Engineer: The site on RluF, a dual-specificity RNA pseudouridine synthase, mixes charged and nonpolar side chains across strands and loops. How does a binder pair with those charges and cover the greasy patches when water competes for every polar group?

The target is: MAASSALACPMTEPVRLAKRVVALAGCSRREAEQFIEGGWVQVDGVVVEEPQFMVDTQTVAIDPAARLAPLEAITLVLNKPAGIDDGPGPDGAGALVTPATRSADDASGVRPLKRHMSRLAAPLPLPAKASGLLFFTQDWRVARKLTEDASRIEQEFVVEVEGELIDNGLALLNHGLRFNNYAMPPIKVSWQSEQRLRFAFKGLQPSQIEPMCNAVGLQVVAMKRLRVGRISLSRLPPGQWRYLAPHERI

The starting minibinder is: MRLRYSELMREVKRLGIELTPEEQAQHARLRAAYAADPLDEEYDAQRDALARVLRRKIEEARR

Here is the predicted structure of the unmutated complex.
């Protein structure tokens, strides 16, 4: 074809974005993938994080501020609204994690990436009825702690209740309740206000709070997870999320 | 049986009990806080105090 025809109708084969970035930046394939996966590369002005994305005539640009760095596994903290399950589906809590719902007070310094917000799974369950602190993580060490070591981590809830305690009911909530063949572990339960109990526990599943309250004459109206280990909800607004900062430990 | 705060407010209205301007302002502040976060803890003491006042007014109105 004549040179003028090539300019008017480009005759390029589609290539993987990583190959185009190698050519543009003069870098290795591994370095090109780091630039792409790090969110430094745009295709027609839109950030693309997938090295295998196919390009042909689109404009590919590398952010001049781009820096090569290993991708770090991140952990997110969400203040989950009540009535939503903790799953990854479109109606689950993971769907609330978007760029628009990031807390303005997030001081982590983490640059957001699309991969941080996709297919989120919560290693430490929070019942749909409950609101409050929910983790999502890409860090296997955090996931292991929140699954295999969960019984060693203190959780704290506020629980709004109705009804009247049976005789000795608060003491039984702290220790003495049995369900079928199993005694509930000793935990800390106290009145925070006339209608609100504070629960602090290890070795109990959050789903057991309601049956325990029922056993002492109380009905659970609402409950909210305030803290897991050293991480508290603090001032994170409902439906918003933040990155766990690099110095924070669960 | 102990009525919840919202139930107390409905009973106050049903019985035609007048609240002071201060009590009305407190109720409005609690409604705003709980609309934003149903388990907001900042106003627990104020809610408990107002609930005690409402229970007393209801009891007096029923005598």
């Amino acid at each position: 074809m004549a040179a003028s025809s090539a300019l008017a109708c480009p005759m390029t084969e589609p290539v993987r974005l990583a190959k185009r970035v190698v050519a543009l930046a003069g870098c290795s394939r591994r370095e090109a993938e780091q630039f792409i996966e790090g969110g430094w590369v745009q295709v027609d002005g839109v950030v693309v994080e997938e090295p295998q994305f196919m390009v042909d005539t689109q404009t590919v640009a590398i952010d001049p501020a781009a820096r090569l760095a290993p991708l770090e596994a991140i952990t997110l903290v969400l203040n989950k609204p009540a009535g939503i399950d903790d799953g990854p589906g479109p109606d689950g809590a993971g769907a609330l994690v978007t760029p628009a719902t990031r807390s303005a007070d997030d001081a982590s310094g983490v640059r957001p990436l699309k991969r941080h917000m996709s297919r989120l799974a919560a290693p430490l369950p929070l019942p749909a009825k409950a609101s409050g602190l929910l983790f999502f993580t890409q860090d296997w060490r955090v996931a292991r702690k929140l699954t295999e070591d969960a019984s060693r981590i203190e959780q704290e809830f506020v629980v709004e209740v109705e009804g009247e305690l049976i005789d000795n009911g608060l003491a039984l909530l702290n220790h003495g309740l049995r369900f079928n063949n199993y005694a509930m572990p000793p935990i800390k339960v106290s009145w925070q206000s006339e209608q609100r109990l504070r629960f602090a526990f290890k070795g109990l599943q959050p789903s057991q709070i309601e049956p325990m309250c029922n056993a002492v004459g109380l009905q659970v109206v609402a409950m909210k997870r305030l803290r897991v280990g050293r991480i508290s909800l603090s001032r994170l607004p409902p439906g918003q999320w933040r990155y766990l900062a690099p110095h924070e430990r669960i | 049986m102990r009525l919840r705060y919202s139930e107390l407010m409905r009973e106050v209205k049903r019985l035609g009990i007048e609240l002071t301007p201060e009590e009305q302002a407190q109720h409005a502040r609690l409604r705003a806080a709980y609309a934003a976060d149903p388990l907001d803890e900042e106003y627990d003491a104020q809610r408990d105090a107002l609930a005690r006042v409402l229970r007393r007014k209801i009891e007096e109105a029923r005598r």

Analyst: Every structure and outcome here comes from prediction, with nothing measured in a lab. All mutations are in the 63-residue binder; higher residue numbers belong to the target.

Engineer: Is p.Ser6Leu bad news for binding?

Analyst: Yes, predicted binding suffers. Ser6, in helix 1, has no stable target contact, and the mutant cannot be placed reliably, so contacts don't explain the loss.

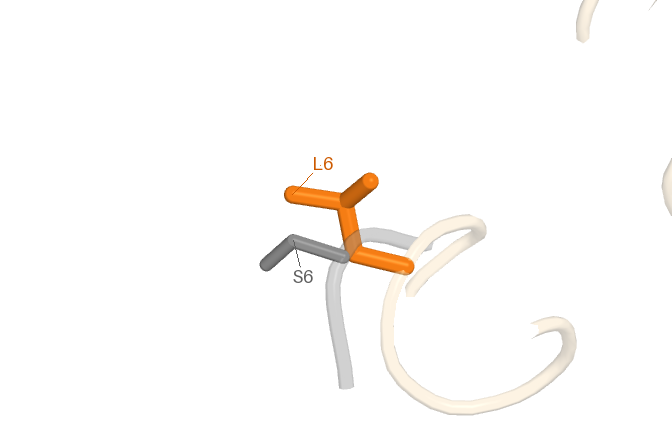
The p.Ser6Leu site, old side chain gray and new orange; target residues, blue in close-ups, are too distant to appear. These views use one predicted model apiece and draw its polar contacts as dashes; the description keeps to bonds found in a majority of the models.

Engineer: Does p.Leu50Phe hold the target more firmly than the running best does?

Analyst: No, less firmly, as modelled. Leu50 in helix 3 makes no lasting target contact, and the mutant's placement is uncertain. The larger ring might disturb the binder's own packing.

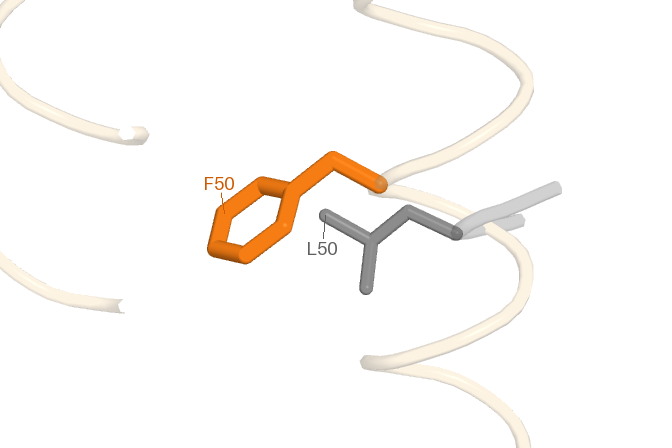
The p.Leu50Phe site, with no target residue near enough to draw.

Engineer: Classify p.Asp44Ser: affinity-enhancing, affinity-reducing or neutral?

Analyst: Affinity-reducing, by prediction. Asp44 in helix 3 hydrogen-bonds to target Gln192, rests against Ser193 and forms a salt bridge with Arg196. Serine yields no dependable pose, plausibly because it lacks the charge to pair with arginine.

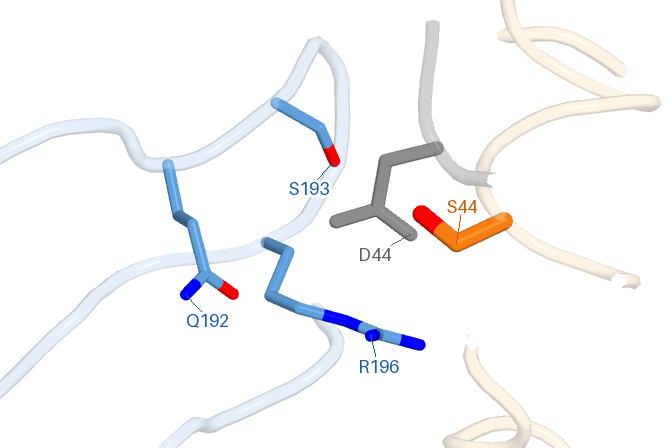
Mutation p.Asp44Ser beside target Gln192, Ser193 and Arg196.

Engineer: Would p.Glu41Asn be bad news for the binder?

Analyst: Yes, it's bad news for predicted binding. Glu41 in helix 3 hydrogen-bonds to target Gln192 and pairs with Arg198. Shorter, neutral asparagine cannot form that salt bridge, which may be why the complex becomes uncertain.

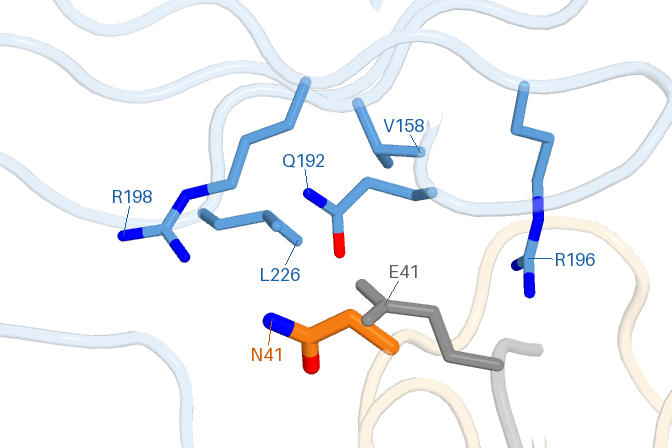
Mutation p.Glu41Asn near target Gln192, Arg196 and Arg198.

Engineer: What happens if we go with p.Asp37Asn, p.Leu39Val and p.Glu41Asn?

Analyst: Modelled binding gets weaker. In the binder's loop, Asp37 pairs with target Lys224 and touches Pro238, while Leu39 lies against Ala222, Met223 and Lys224. The mutant, which has no reliable pose, drops two charges and shortens the leucine. Since p.Glu41Asn hurts alone, the other two need not be responsible.

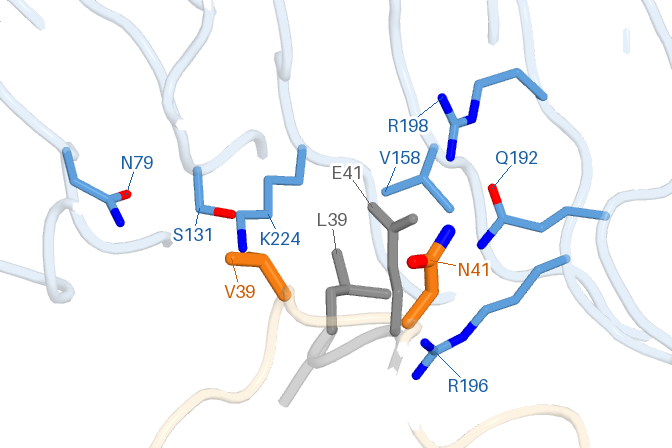
Mutations p.Leu39Val and p.Glu41Asn overlaid on the earlier pose, near target Gln192, Arg198 and Lys224.

Engineer: Would you expect p.Ala36Glu, p.Asp37Thr and p.Arg52Asp to destabilise the complex?

Analyst: Yes, it is predicted to be destabilised. Ala36 in helix 2 only grazes target Pro238, but Asp37 pairs with Lys224, and Arg52 in helix 3 with Glu194. Removing both bridges and putting an acid near Glu194 could explain it, though the new geometry is unresolved.

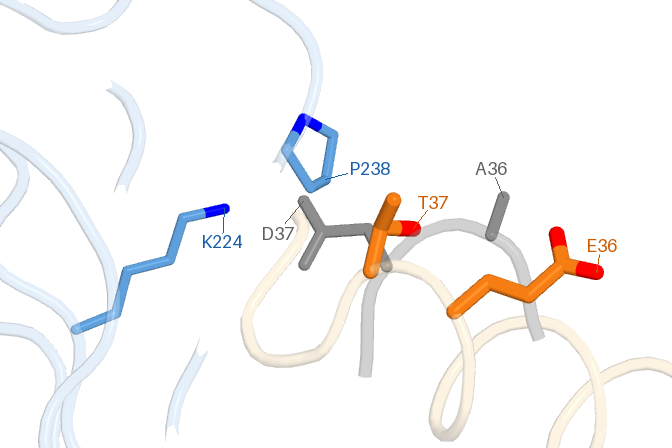
Mutations p.Asp37Thr and p.Ala36Glu beside target Lys224 and Pro238.

Engineer: Plainly, is p.Tyr34Gln bad news?

Analyst: Yes, computed binding suffers. Tyr34 in helix 2 just brushes target Arg196, and the glutamine mutant has no trustworthy placement. So faint a contact explains little.

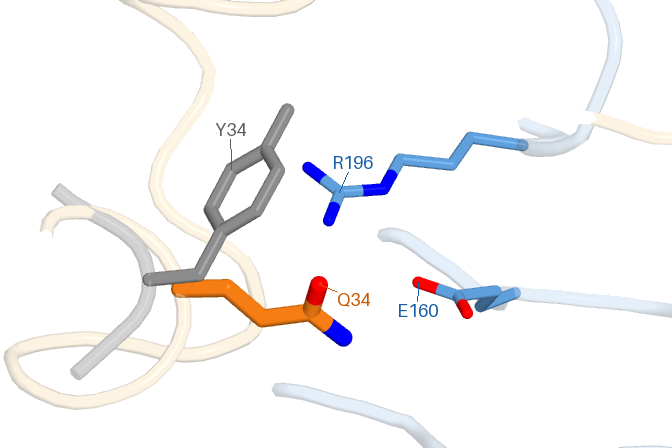
Mutation p.Tyr34Gln near target Glu160 and Arg196.

Engineer: Does p.Glu42Asp leave the target more firmly bound?

Analyst: No, less firmly, the prediction says. Glu42 in helix 3 has no persistent target partner, yet shortening it leaves the pose uncertain. The contacts offer no reason.

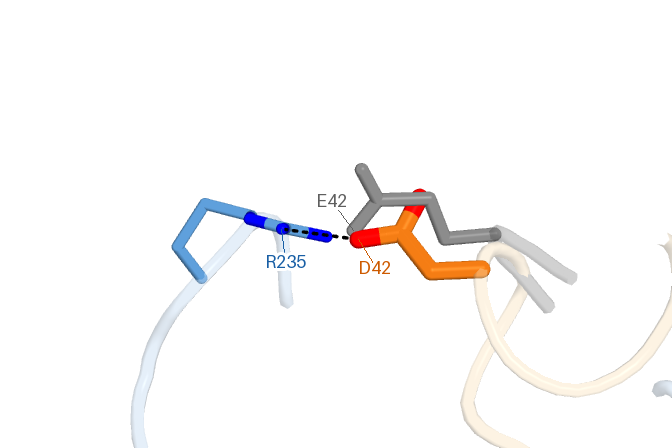
Mutation p.Glu42Asp with target Arg235.

Engineer: How would you classify p.Leu39Tyr?

Analyst: As affinity-reducing, in the model. Leu39 nestles against target residues Ala222 to Lys224, whereas tyrosine gives no convincing arrangement. Its long, hydroxyl-tipped ring may fit that strand poorly.

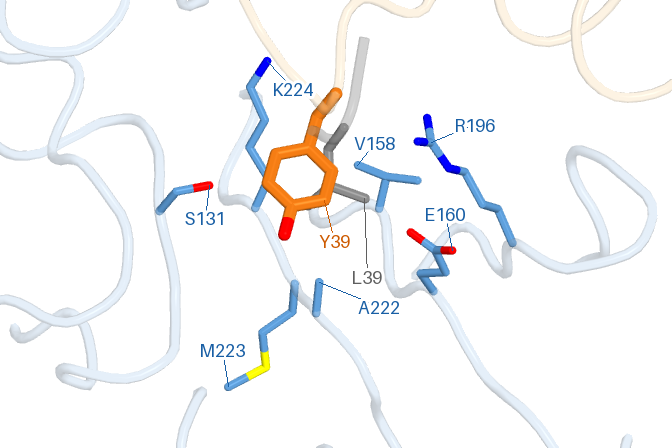
Mutation p.Leu39Tyr near target Ala222, Met223 and Lys224.

Engineer: Are p.Arg4Phe, p.Gln26Thr and p.Ala32Val together bad news?

Analyst: No, good news: predicted binding rises, and all three carry forward into the running best. Arg4, in the binder's opening loop, touches target Gln195 and forms a salt bridge with Glu162. Phe4 gives up the bridge but lies against both residues and Gly163. Positions 26 and 32 in helix 2 have no stable target contact before or after. Ring packing is thus the likeliest cause, though it isn't isolated.

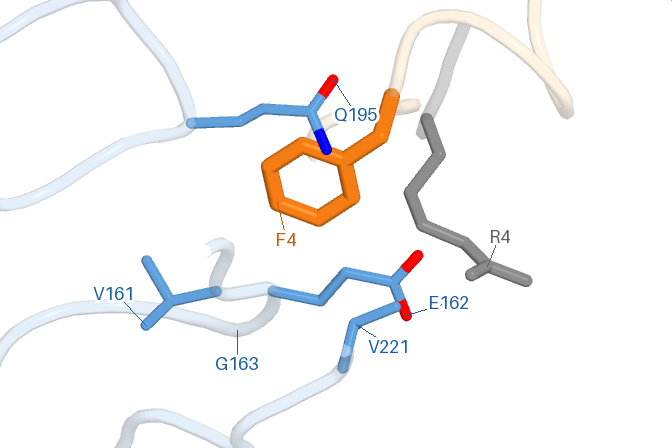
Mutation p.Arg4Phe beside target Glu162, Gly163 and Gln195.

Engineer: What happens with p.Tyr5Asn, p.Asp44Asn and p.Arg52His?

Analyst: Predicted binding gets much weaker. Tyr5 in helix 1 makes a backbone hydrogen bond to target Gln195, while Asp44 and Arg52 pair with Arg196 and Glu194. No clear pose emerges for the mutant. Lost charge pairing is a reasonable suspect, but the blame can't be divided.

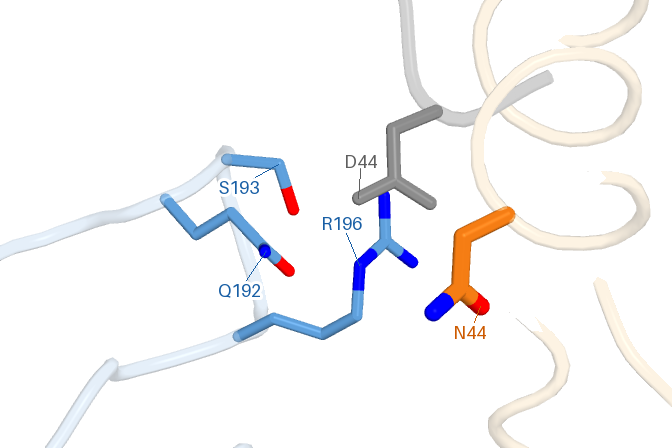
Mutation p.Asp44Asn with target Gln192, Ser193 and Arg196.

Engineer: Would p.Ala36Val, p.Asp37Glu and p.Arg47Tyr destabilise the complex?

Analyst: Yes, severely, by prediction. Arg47 in helix 3 bridges to target Glu160, despite sitting near the positive Arg196. Tyrosine cannot replace that charge, and the other mutations add bulk near Pro238. With the mutant's position undetermined, any of them could matter.

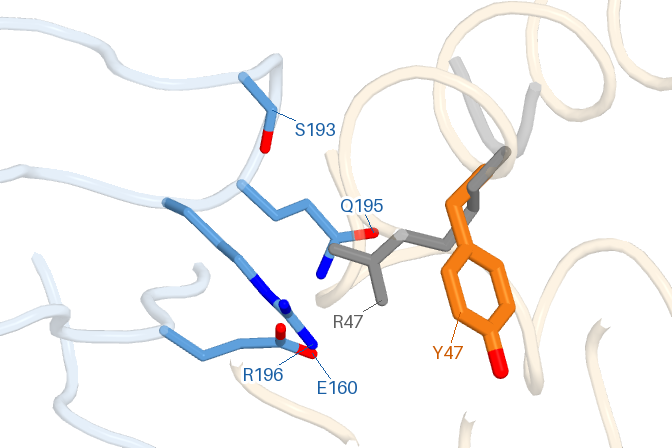
Mutation p.Arg47Tyr overlaid on the earlier pose, near target Glu160, Gln195 and Arg196.

Engineer: Is combining p.Phe4Arg, p.Thr26Glu and p.Arg47Gln bad news?

Analyst: Yes, modelled binding suffers. Thr26 has no regular target partner, but the mutant gives up both the Phe4 ring and the Arg47 charge facing target Glu160. Either loss might account for its uncertain placement.

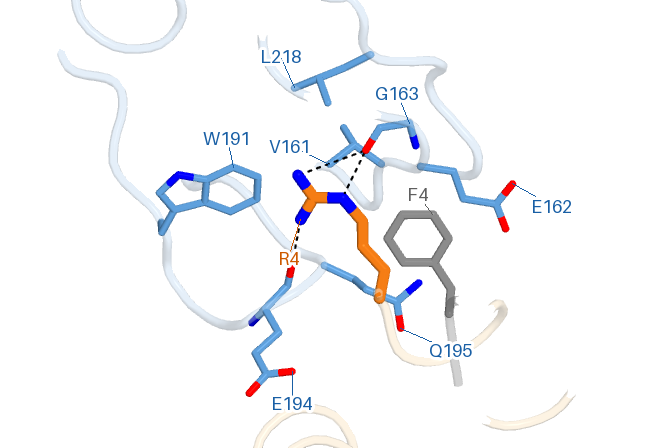
Mutation p.Phe4Arg near target Glu162, Gly163 and Gln195.

Engineer: Does p.Tyr34Lys hold the target more firmly than the running best does?

Analyst: Yes, far more firmly in the prediction, and this becomes the running best. Where tyrosine skims target Arg196, Lys34 forms a salt bridge with Glu162. Neutral glutamine hurts here in the starting design, suggesting that the positive charge matters.

Other contacts shift too. Binder Phe4 reaches target Leu218, and Pro38 settles against Val221 and Ala222. Binder Glu7 is no longer close to the like-charged Glu162, while Asp37 lets go of Lys224 and Pro238.

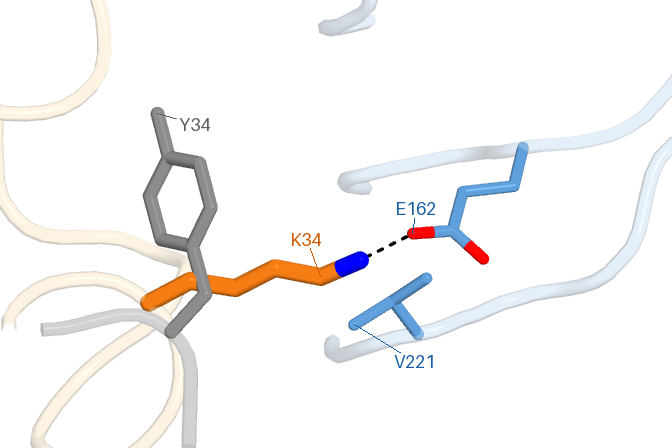
Mutation p.Tyr34Lys near target Glu162 and Val221, with the old binder overlaid on the new pose.

Engineer: Classify the mutant with p.Glu7Asn, p.Met9Leu and p.Gln46Glu.

Analyst: Affinity-reducing, as computed. Glu7 in helix 1 sits near the like-charged target Glu164, and Asn7 only grazes that residue and Gly163. Positions 9 and 46, in helices 1 and 3, stay without stable target contacts. However, binder Asp44 loses its bridge to Arg196, which may outweigh any relief from repulsion.

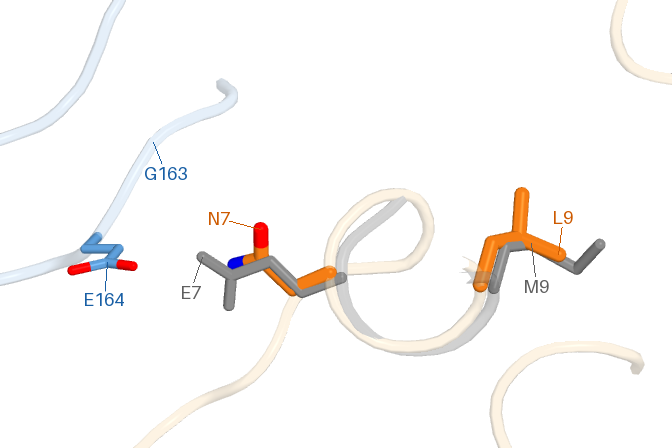
Mutations p.Glu7Asn and p.Met9Leu with target Gly163 and Glu164.

Engineer: Would p.Tyr5Phe, p.Asp48Ala and p.Arg52Phe be bad news?

Analyst: Yes, very bad news for predicted binding. Phe5 keeps the backbone hydrogen bond to target Gln195. Asp48 in helix 3 leans on target Glu194 and hydrogen-bonds to its backbone despite their like charges. Ala48 loses all that, and Phe52 loses arginine's faint touch there. Releasing this target loop probably costs more than is gained by binder Leu39 reaching Val158 and Asp40 making a backbone hydrogen bond to Arg196.

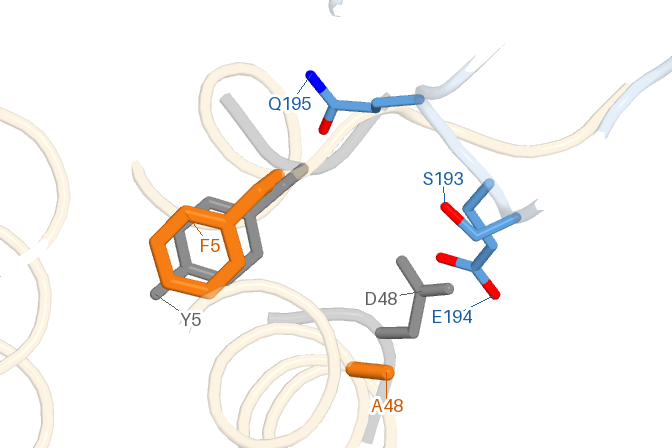
Mutations p.Asp48Ala and p.Tyr5Phe beside target Ser193, Glu194 and Gln195.

Engineer: What happens if we go with p.Phe4Val?

Analyst: Binding is expected to get much weaker. Phe4 contacts target Val161, Glu162, Gly163, Trp191, Gln195 and Leu218; valine reaches only Glu162 and Gln195. The Lys34 bridge and the Pro38 packing also disappear, although Asp37 regains Lys224 and the Asp40 backbone bonds to Arg196. Being nonpolar seems insufficient without the ring's reach.

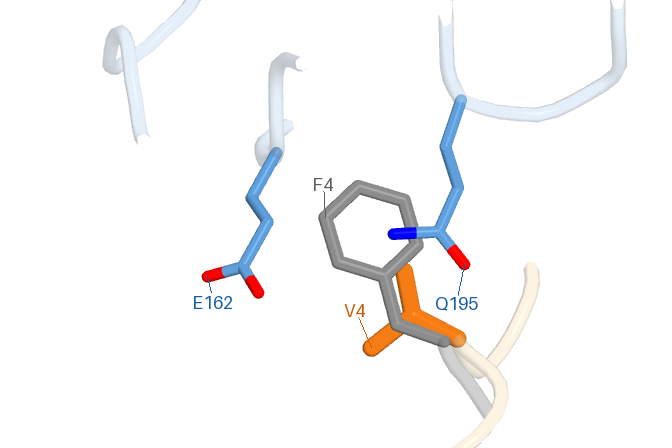
Mutation p.Phe4Val near target Glu162 and Gln195, with the old binder overlaid on the new pose.

Engineer: Which design is best overall?

Analyst: The one carrying p.Arg4Phe, p.Gln26Thr, p.Ala32Val and p.Tyr34Lys. It is predicted to bind far better than the start, with a confidently modelled interface.

Its sequence is: MRLFYSELMREVKRLGIELTPEEQATHARLRVAKAADPLDEEYDAQRDALARVLRRKIEEARR

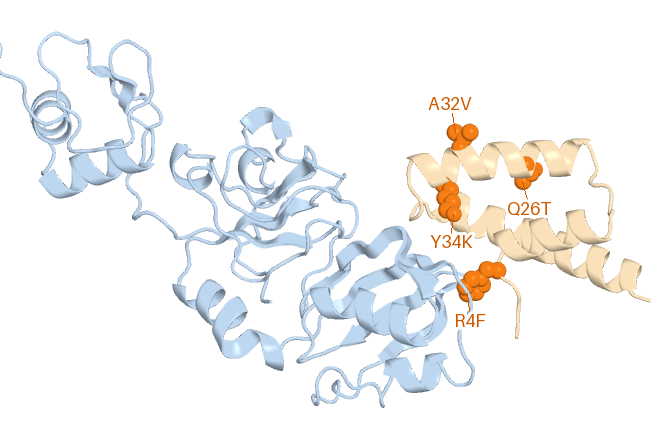
The final complex, target pale blue and binder pale orange, with side chains that differ from the start as orange spheres.

Engineer: What does this target want from a binder?

Analyst: The predictions favor phenylalanine at binder position 4, reaching toward target Trp191 and Leu218, and lysine at 34, pairing with Glu162. Pro38 and Leu39 supply nonpolar packing around target Ala222. Along helix 3, they favor keeping Asp44 for Arg196 and retaining Glu41. Arg47 facing Glu160 and Asp48 on the Glu194 backbone also look useful, though that evidence comes from combined mutations. Binder Arg2 and Arg55 hold Glu194 as well, but are untested.

The predictions argue against valine at 4, glutamine at 34, tyrosine at 39 and stripping the charged contacts from helix 3. Nor are positions 6, 42 and 50 free to change merely because they lack a stable target contact.